# Shaping a nanobody against a SipL SPOCS domain

The target is a SipL SPOCS domain-containing protein from Eubacteriales: MGKKELQVPVVVGVGSEQFFIEKEIKVSPPSPPIFEIKEIKKWIEVYDVKVIPGKVIFNAYLWKNIVYKTVEHVHDDSVNGPVFHLTTKIPFGGFVTICPVEGEKVCPGDTPELIEAVVEGEIDDLQSKTIVCGVPAYEKLLEKVVVRLTFKVVRVQHVTVDEFKDKDKDKDKEKDKDKCKDYDKDYDKEKFCAKEAFPYKGRYY

The starting binder is a nanobody of 115 residues: QVQLQESGGGLVQPGGSLRLSCAASGSTLRILLNGWYRQPPGKQREWVATILFNGKINYADSVKGRFAISRDNAKNTVYLQMNDLKPEDTAVYYCNALTRIDDSWGQGTQVTVSS

The two are predicted to dock like this:
């Protein structure tokens, strides 16, 4: 009787997926074309995140800030011109399959939380060459990017402090298996999650 | 609550190899996700590799084919095998673990790739 019950967010599943983004970014016009890229910054903004049976769906932007040099004057051995910037966003979206923790279900009422959104790699290819005062410059940038999003899905549960100790100790005996694939095969069945998911947007599993 | 101890860092020549270890202790909770991150000198921390409890593995593009993440559940230890090391791999390497209730980080281990 002295045990406390806590209302805490408990992880019910984790998932991670890659997304490929390809976009042509038009720089010129209206700005002058790119002589030389000085700096590129990237970040990911994730929004409209929802849990559906066994998955997290999302919308996102890949933000890109490009600081670049332009050509205005060419004098003997010198090139000068103003520095410009371009900040743009590239929309993308998709889903991440969530591997449930053993004995758990990933249900539409659960809360998705972004663990990480990273650019894994990119190719920035300057394109549409032109000549400005005898110097090459570029009107476009072809962006090819691989991003990775990792989500956890949590549910607020009433737990006692002692509830976590002995359960996870027994699970250390289980070998690594692809249990996520087995749960994913069964995930569309109605008996896996509460039907409350229907009232919010329709589909349940 | 989970305590993470990295080891295996050091100085190595380009083209060499190192194996990092990250031992977890202080909790009976199952680790749902292990990650390796690195912070190069003067730069922000960047993601390297992730392994989920179901065995799914992902790598950053810059290390794919050269690095291998693995986990020994009996020892509660995650590894990062780093092959064909390059000067740009120089960084402090951090391991990460997610349990059902918390997200824990190690103290980091220095990897230096220099000729």
């Amino acid at each position: 009787m002295g045990k406390k019950e806590l209302q805490v967010p408990v992880v019910v599943g984790v998932g991670s997926e890659q997304f490929f983004i390809e976009k042509e970014i038009k720089v010129s016009p209206p700005s002058p074309p790119i002589f030389e890229i000085k700096e590129i910054k990237k970040w990911i903004e994730v929004y409209d995140v929802k849990v559906i049976p066994g998955k997290v769906i999302f919308n996102a932007y890949l933000w890109k800030n490009i600081v670049y040099k332009t050509v205005e004057h060419v004098h003997d051995d010198s090139v000068n011109g103003p520095v410009f910037h371009l900040t743009t966003k590239i929309p993308f979206g998709g889903f991440v399959t969530i591997c449930p923790v053993e004995g758990e279900k990933v249900c539409p009422g659960d809360t998705p939380e972004l663990i990480e959104a990273v650019v894994e790699g990119e190719i920035d290819d300057l394109q549409s060459k032109t000549i400005v005062c005898g110097v090459p410059a570029y009107e476009k940038l072809l962006e090819k990017v691989v991003v990775r999003l990792t989500f956890k899905v949590v549910r607020v549960q009433h737990v006692t402090v002692d509830e976590f100790k002995d359960k996870d100790k027994d699970k250390d005996k289980e070998k690594d298996k692809d249990k996520c694939k087995d749960y994913d095969k069964d995930y569309d069945k109605e008996k896996f999650c509460a039907k409350e998911a229907f009232p919010y947007k329709g589909r349940y599993y | 609550q989970v305590q993470l101890q990295e080891s295996g860092g050091g100085l190595v020549q380009p083209g060499g190899s190192l194996r990092l270890s990250c031992a977890a202790s202080g909790s009976t909770l199952r680790i749902l996700l292990n990650g390796w991150y690195r912070q190069p000198p003067g730069k922000q921390r960047e993601w390297v590799a992730t392994i989920l409890f179901n065995g799914k593995i992902n790598y950053a593009d810059s290390v794919k084919g050269r690095f291998a993440i693995s986990r020994d559940n009996a020892k509660n230890t995650v590894y990062l095998q780093m092959n064909d090391l390059k000067p740009e791999d120089t960084a402090v390497y951090y391991c990460n673990a997610l349990t059902r209730i918390d997200d824990s980080w190690g103290q980091g281990t220095q990897v230096t790739v220099s000729s």

The site lies mostly on target strands, which present Val11, Val14 and Ile115 along with the charged Glu116, Arg148 and Lys152. The target's Cys99 to Glu104 loop and its Phe164 border this surface. Numbering runs sequentially along each chain and follows no antibody scheme.

All structures here are modeled, and every effect on binding is an estimate that no experiment has tested. Each trial mutates the baseline, meaning the best design so far.

## The loops over the valine patch

Should leucine 52 to isoleucine with phenylalanine 53 to valine be considered a gain-of-binding variant? No, it is predicted to lose a great deal of binding. In the baseline's CDR2, Leu52 rests on the target's Val14, while Phe53 covers the target's Cys99, Pro100 and Val101. The variant has no reliable pose. Both replacements branch close to the backbone, and valine is much smaller than phenylalanine, so they may cover this patch poorly.

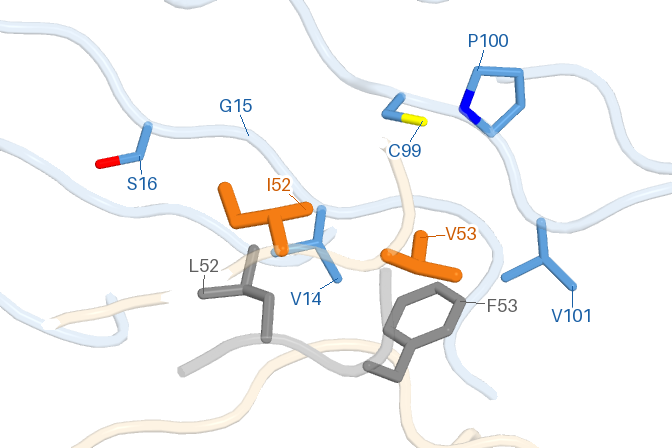
Leucine 52 to isoleucine and phenylalanine 53 to valine near the target's Val14, Cys99 and Val101, with old side chains gray, new ones orange and target residues blue. In every panel, a dashed line is a polar contact in that particular model; the text counts only contacts that most of the models share.

Does leucine 33 to tryptophan with leucine 52 to lysine lose or gain affinity relative to the baseline? It is predicted to lose heavily. Leu33, in CDR1, only grazes the target's Val14, Ile115 and Thr150, and Leu52 also sits against that valine. The variant cannot be placed with confidence. A bulky ring may overfill the space, or a charge may be unwelcome beside the valine; the trial cannot separate the two.

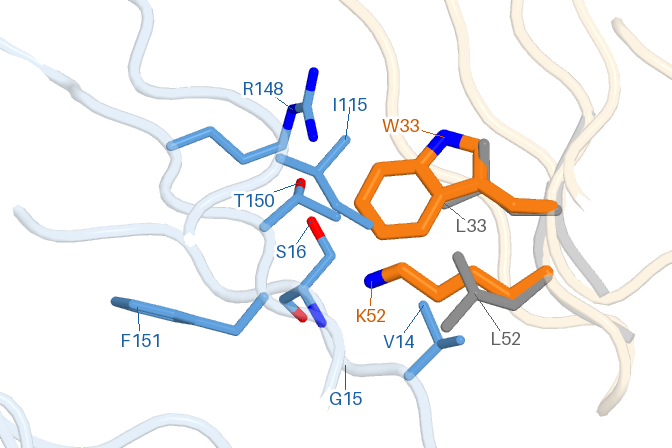
Leucine 33 to tryptophan and leucine 52 to lysine, overlaid on the baseline pose near the target's Val14, Ile115 and Thr150.

Would leucine 98 to tryptophan with arginine 100 to methionine hurt how this binder sticks to the target? Yes, it is predicted to hurt badly. In CDR3, Leu98 leans on the target's Lys152. Arg100 lies against the target's Val10 and Val101, hydrogen-bonds to the backbone of its Val11, and forms a salt bridge with its Glu104. No dependable pose remains. Methionine cannot supply arginine's polar side-chain bonds, although the added bulk at position 98 could also be responsible.

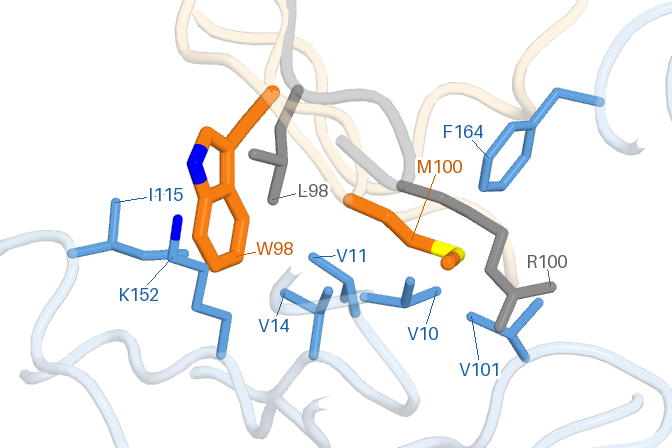
Leucine 98 to tryptophan and arginine 100 to methionine, overlaid on the baseline pose near the target's Val10, Val11, Val101 and Lys152.

## CDR2 and neighboring CDR1 positions

Does asparagine 54 to tryptophan with lysine 56 to arginine gain or lose affinity for the target? It gains substantially in the prediction. Asn54 touches the target's Cys99, whereas Trp54 spreads across its Val14, Cys99 and Cys193. Arg56 keeps lysine's hydrogen bond to the target's Ser16 backbone and its salt bridge with Glu17, though it comes near the target's positive Arg148. The pose shifts, and the binder's Leu52 leaves Val14.

A broad ring plausibly suits this nonpolar surface better than a small amide, but this trial alone cannot assign the credit. Both mutations enter the baseline.

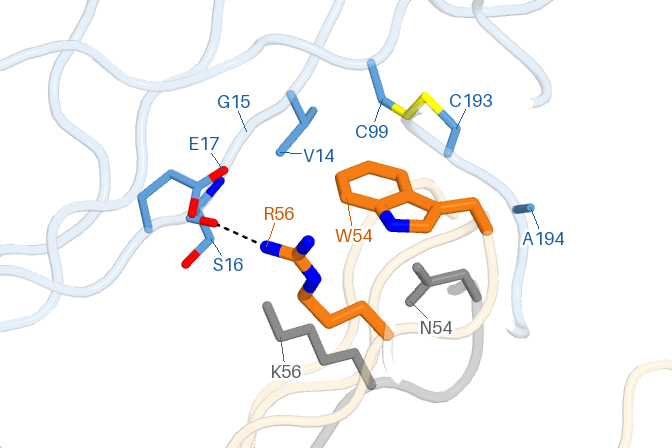
Asparagine 54 to tryptophan and lysine 56 to arginine near the target's Val14, Ser16, Glu17, Cys99 and Cys193.

What does leucine 33 to methionine do to affinity for the target? It raises the predicted affinity. Where leucine makes only glancing contact, the longer, flexible methionine settles on the target's Ile115. The binder's Trp47 and Thr50 gain hydrogen bonds to the target's Glu116, and Trp54 gains one to the target's Cys193 backbone, while the binder's Tyr37 stops packing on Glu116. The extra reach seems to seat the surrounding interface better. Met33 is carried forward.

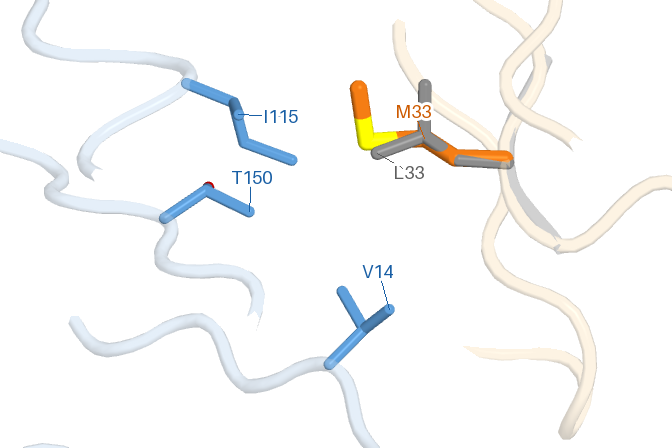
Leucine 33 to methionine beside the target's Val14, Ile115 and Thr150.

Does leucine 29 to phenylalanine with threonine 50 to valine bind the target less well than the baseline? Yes, it is expected to bind far less well. In CDR1, Leu29 contacts the target's Phe164, but Phe29 lies against its Asp168 instead. In CDR2, valine lacks the hydroxyl that Thr50 offers to the target's Glu116, and it only brushes the target's Arg148. The binder's Trp47 also loses its bond to Glu116. Depriving that carboxylate of partners is a likely cost, though the displaced residue 29 may contribute.

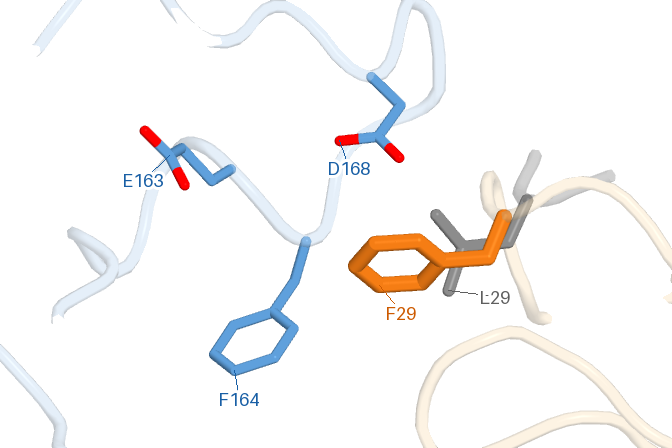
Leucine 29 to phenylalanine near the target's Glu163, Phe164 and Asp168.

## The valine patch and its rim

Should leucine 98 to lysine be considered a gain-of-binding variant? No, a large loss is predicted. Leu98 offers a neutral surface to the target's Lys152, and with lysine in its place the pose becomes uncertain. Repulsion between the positive charges is a reasonable explanation, as is the loss of compact hydrophobic packing.

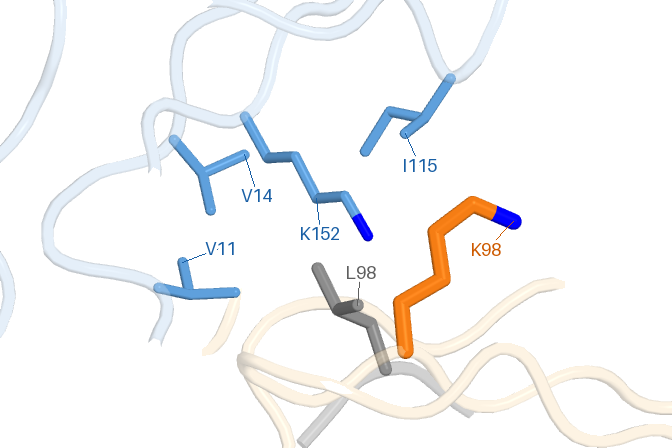
Leucine 98 to lysine, overlaid on the baseline pose near the target's Val11, Ile115 and Lys152.

Does threonine 28 to serine with phenylalanine 53 to leucine lose or gain affinity relative to the baseline? It loses a great deal of predicted affinity. Thr28, in CDR1, has no steady target contact in this baseline, while Phe53 spans the target's Val14, Cys99, Pro100 and Val101. The variant finds no convincing pose. Suspicion falls on the missing ring, since the variant with valine here also fares poorly, but neither trial changes position 53 alone.

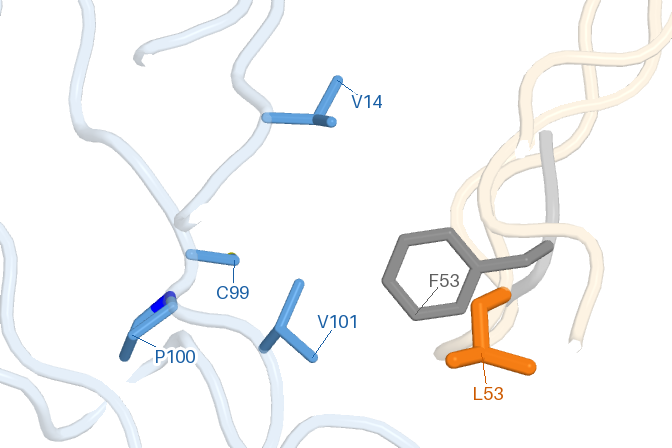
Phenylalanine 53 to leucine beside the target's Val14, Cys99, Pro100 and Val101.

Would arginine 56 to lysine hurt how this binder sticks to the target? No, it likely has no real effect on predicted binding. Arg56 now bonds to the target's backbone at Ser16 and Ala194 and lies along its Lys195, Glu196 and Ala197. Lysine gives up these contacts and stays near the target's Arg148, and the binder's Trp54 loses a bond to the Ala194 backbone.

The contacts do not explain why this costs so little. The result does suggest that Trp54 supplies most of the earlier paired gain. The baseline keeps Arg56.

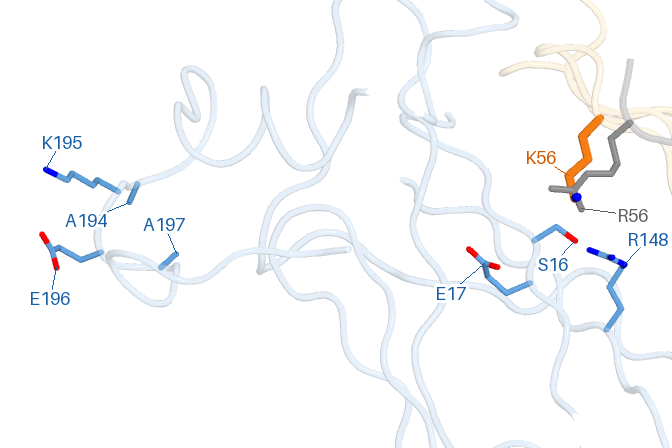
Arginine 56 to lysine near the target's Ser16, Arg148, Ala194 and Glu196.

Does leucine 32 to histidine gain or lose affinity for the target? It is predicted to lose sharply. Leu32, in CDR1, nestles among the target's Val11, Val14 and Val101, and the histidine variant has no trustworthy pose. Valine side chains offer no hydrogen-bond partners, so burying a polar ring among them is probably costly.

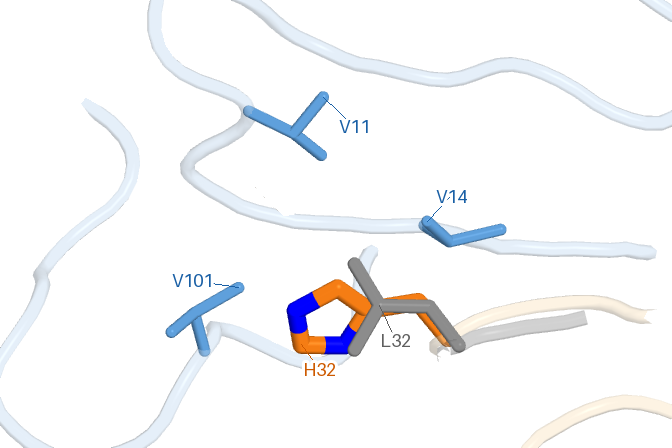
Leucine 32 to histidine among the target's Val11, Val14 and Val101.

## The strands around Ile115 and Arg148

What does asparagine 58 to tyrosine do to affinity for the target? It raises it, according to the prediction. Asn58, in CDR2, touches and hydrogen-bonds to the target's Arg148. Tyrosine gives up that bond but lies against both Arg148 and the target's Gln18, and reaches the target's Ser16 backbone with a new hydrogen bond. A ring tipped with a hydroxyl seems well suited to these long polar side chains and the exposed backbone.

The binder's Trp47 shifts its packing from Glu116 to Arg148, and its Arg56 no longer crowds that positive charge, though Trp54 loses its bond to the Cys193 backbone. Tyr58 joins the baseline.

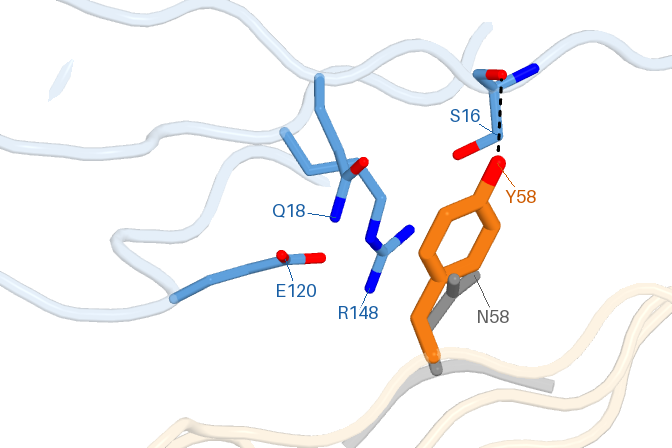
Asparagine 58 to tyrosine near the target's Ser16, Gln18 and Arg148.

Does methionine 33 to isoleucine bind the target less well than the baseline? Yes, it is predicted to bind less well. Isoleucine contacts the target's Val14 instead of Ile115, and the binder's Trp47 and Thr50 lose their hydrogen bonds to the target's Glu116. These bonds are also absent with leucine here, which suggests that methionine's unbranched reach matters more than hydrophobicity alone.

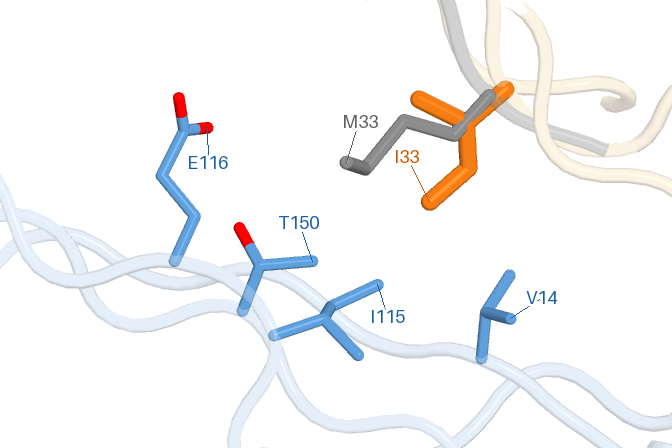
Methionine 33 to isoleucine near the target's Val14, Ile115 and Glu116.

Should tryptophan 54 to asparagine with tyrosine 58 to leucine be considered a gain-of-binding variant? No, the predicted loss is large. Asn54 still touches the target's Cys99 and bonds to its Cys193 backbone, but lacks tryptophan's broad coverage. Leu58 keeps the target's Arg148 while giving up Gln18 and Ser16.

The pose shifts, pulling the binder's Leu32 off Val14 and breaking Thr50's bond to Glu116. The binder's Arg56 regains the target's Ser16 and Glu17, apparently too little to make up for removing both rings.

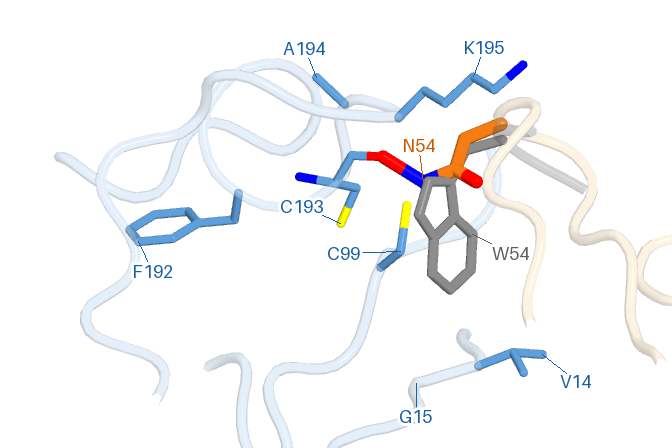
Tryptophan 54 to asparagine near the target's Val14, Cys99 and Cys193.

## The flank from Phe164 to Glu104

Does leucine 29 to methionine lose or gain affinity relative to the baseline? Neither gain nor loss is predicted. Leu29 rests on the target's Phe164 and Lys165, while methionine makes no lasting contact. That packing therefore seems dispensable, which points toward Thr50 in the earlier paired loss without clearing Phe29. Leucine stays.

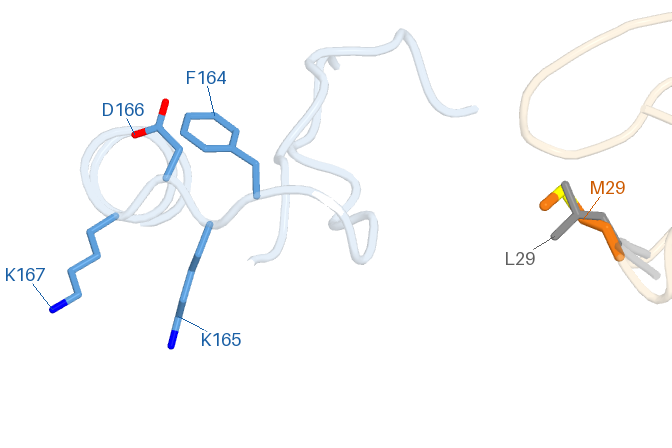
Leucine 29 to methionine near the target's Phe164 and Lys165.

Would threonine 50 to phenylalanine with arginine 100 to glutamate hurt how this binder sticks to the target? Yes, it is predicted to hurt greatly. Thr50 now hydrogen-bonds to the target's Glu116 and Arg148, and Arg100 still engages its Val11 and Glu104, despite the nearby target Lys169. The variant yields no credible pose. Phenylalanine replaces a small hydroxyl-bearing side chain with nonpolar bulk, and glutamate would face a like charge at Glu104. Either could account for the loss.

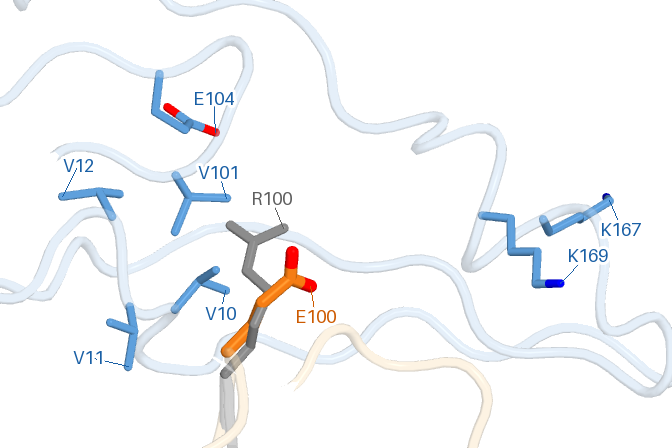
Arginine 100 to glutamate near the target's Val11, Glu104 and Lys169.

## The whole interface

The best design carries Met33, Trp54, Arg56 and Tyr58. It has a confidently modeled interface and is predicted to bind far better than the start: QVQLQESGGGLVQPGGSLRLSCAASGSTLRILMNGWYRQPPGKQREWVATILFWGRIYYADSVKGRFAISRDNAKNTVYLQMNDLKPEDTAVYYCNALTRIDDSWGQGTQVTVSS

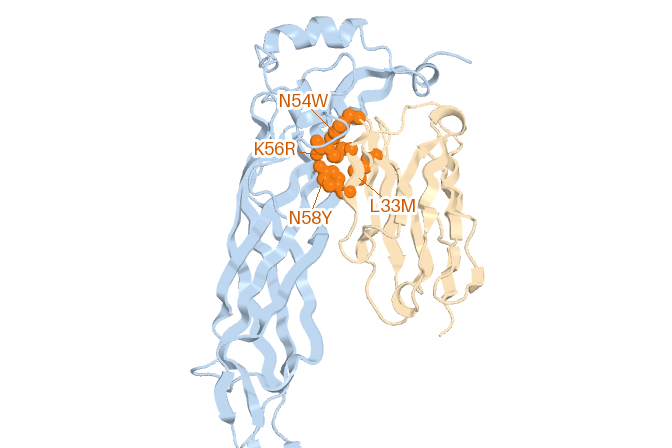
The final complex, with the target pale blue, the binder pale orange and side chains that differ from the start as orange spheres.

The predictions favor hydrophobic cover over the target's valines and cysteines, supplied by the binder's Leu32, Phe53 and Trp54. They favor flexible Met33 reaching the target's Ile115, and Tyr58 pairing a ring with a hydrogen bond near the target's Arg148 and Ser16.

They also favor keeping the binder's polar partners: Tyr37, Trp47 and Thr50 for the target's Glu116, and Arg100 for its Glu104 and Val11 backbone. The evidence for Phe53, Thr50 and Arg100 comes only from paired mutations, and Tyr37 and Trp47 are never varied. Binder position 29 accepts leucine or methionine, and position 56 accepts arginine or lysine.

The modeled outcomes argue against a polar ring at position 32, branched side chains at 33 and a positive charge at 98 beside the target's Lys152. More tentatively, they discourage shrinking the CDR2 rings or removing the polar groups at 50 and 100.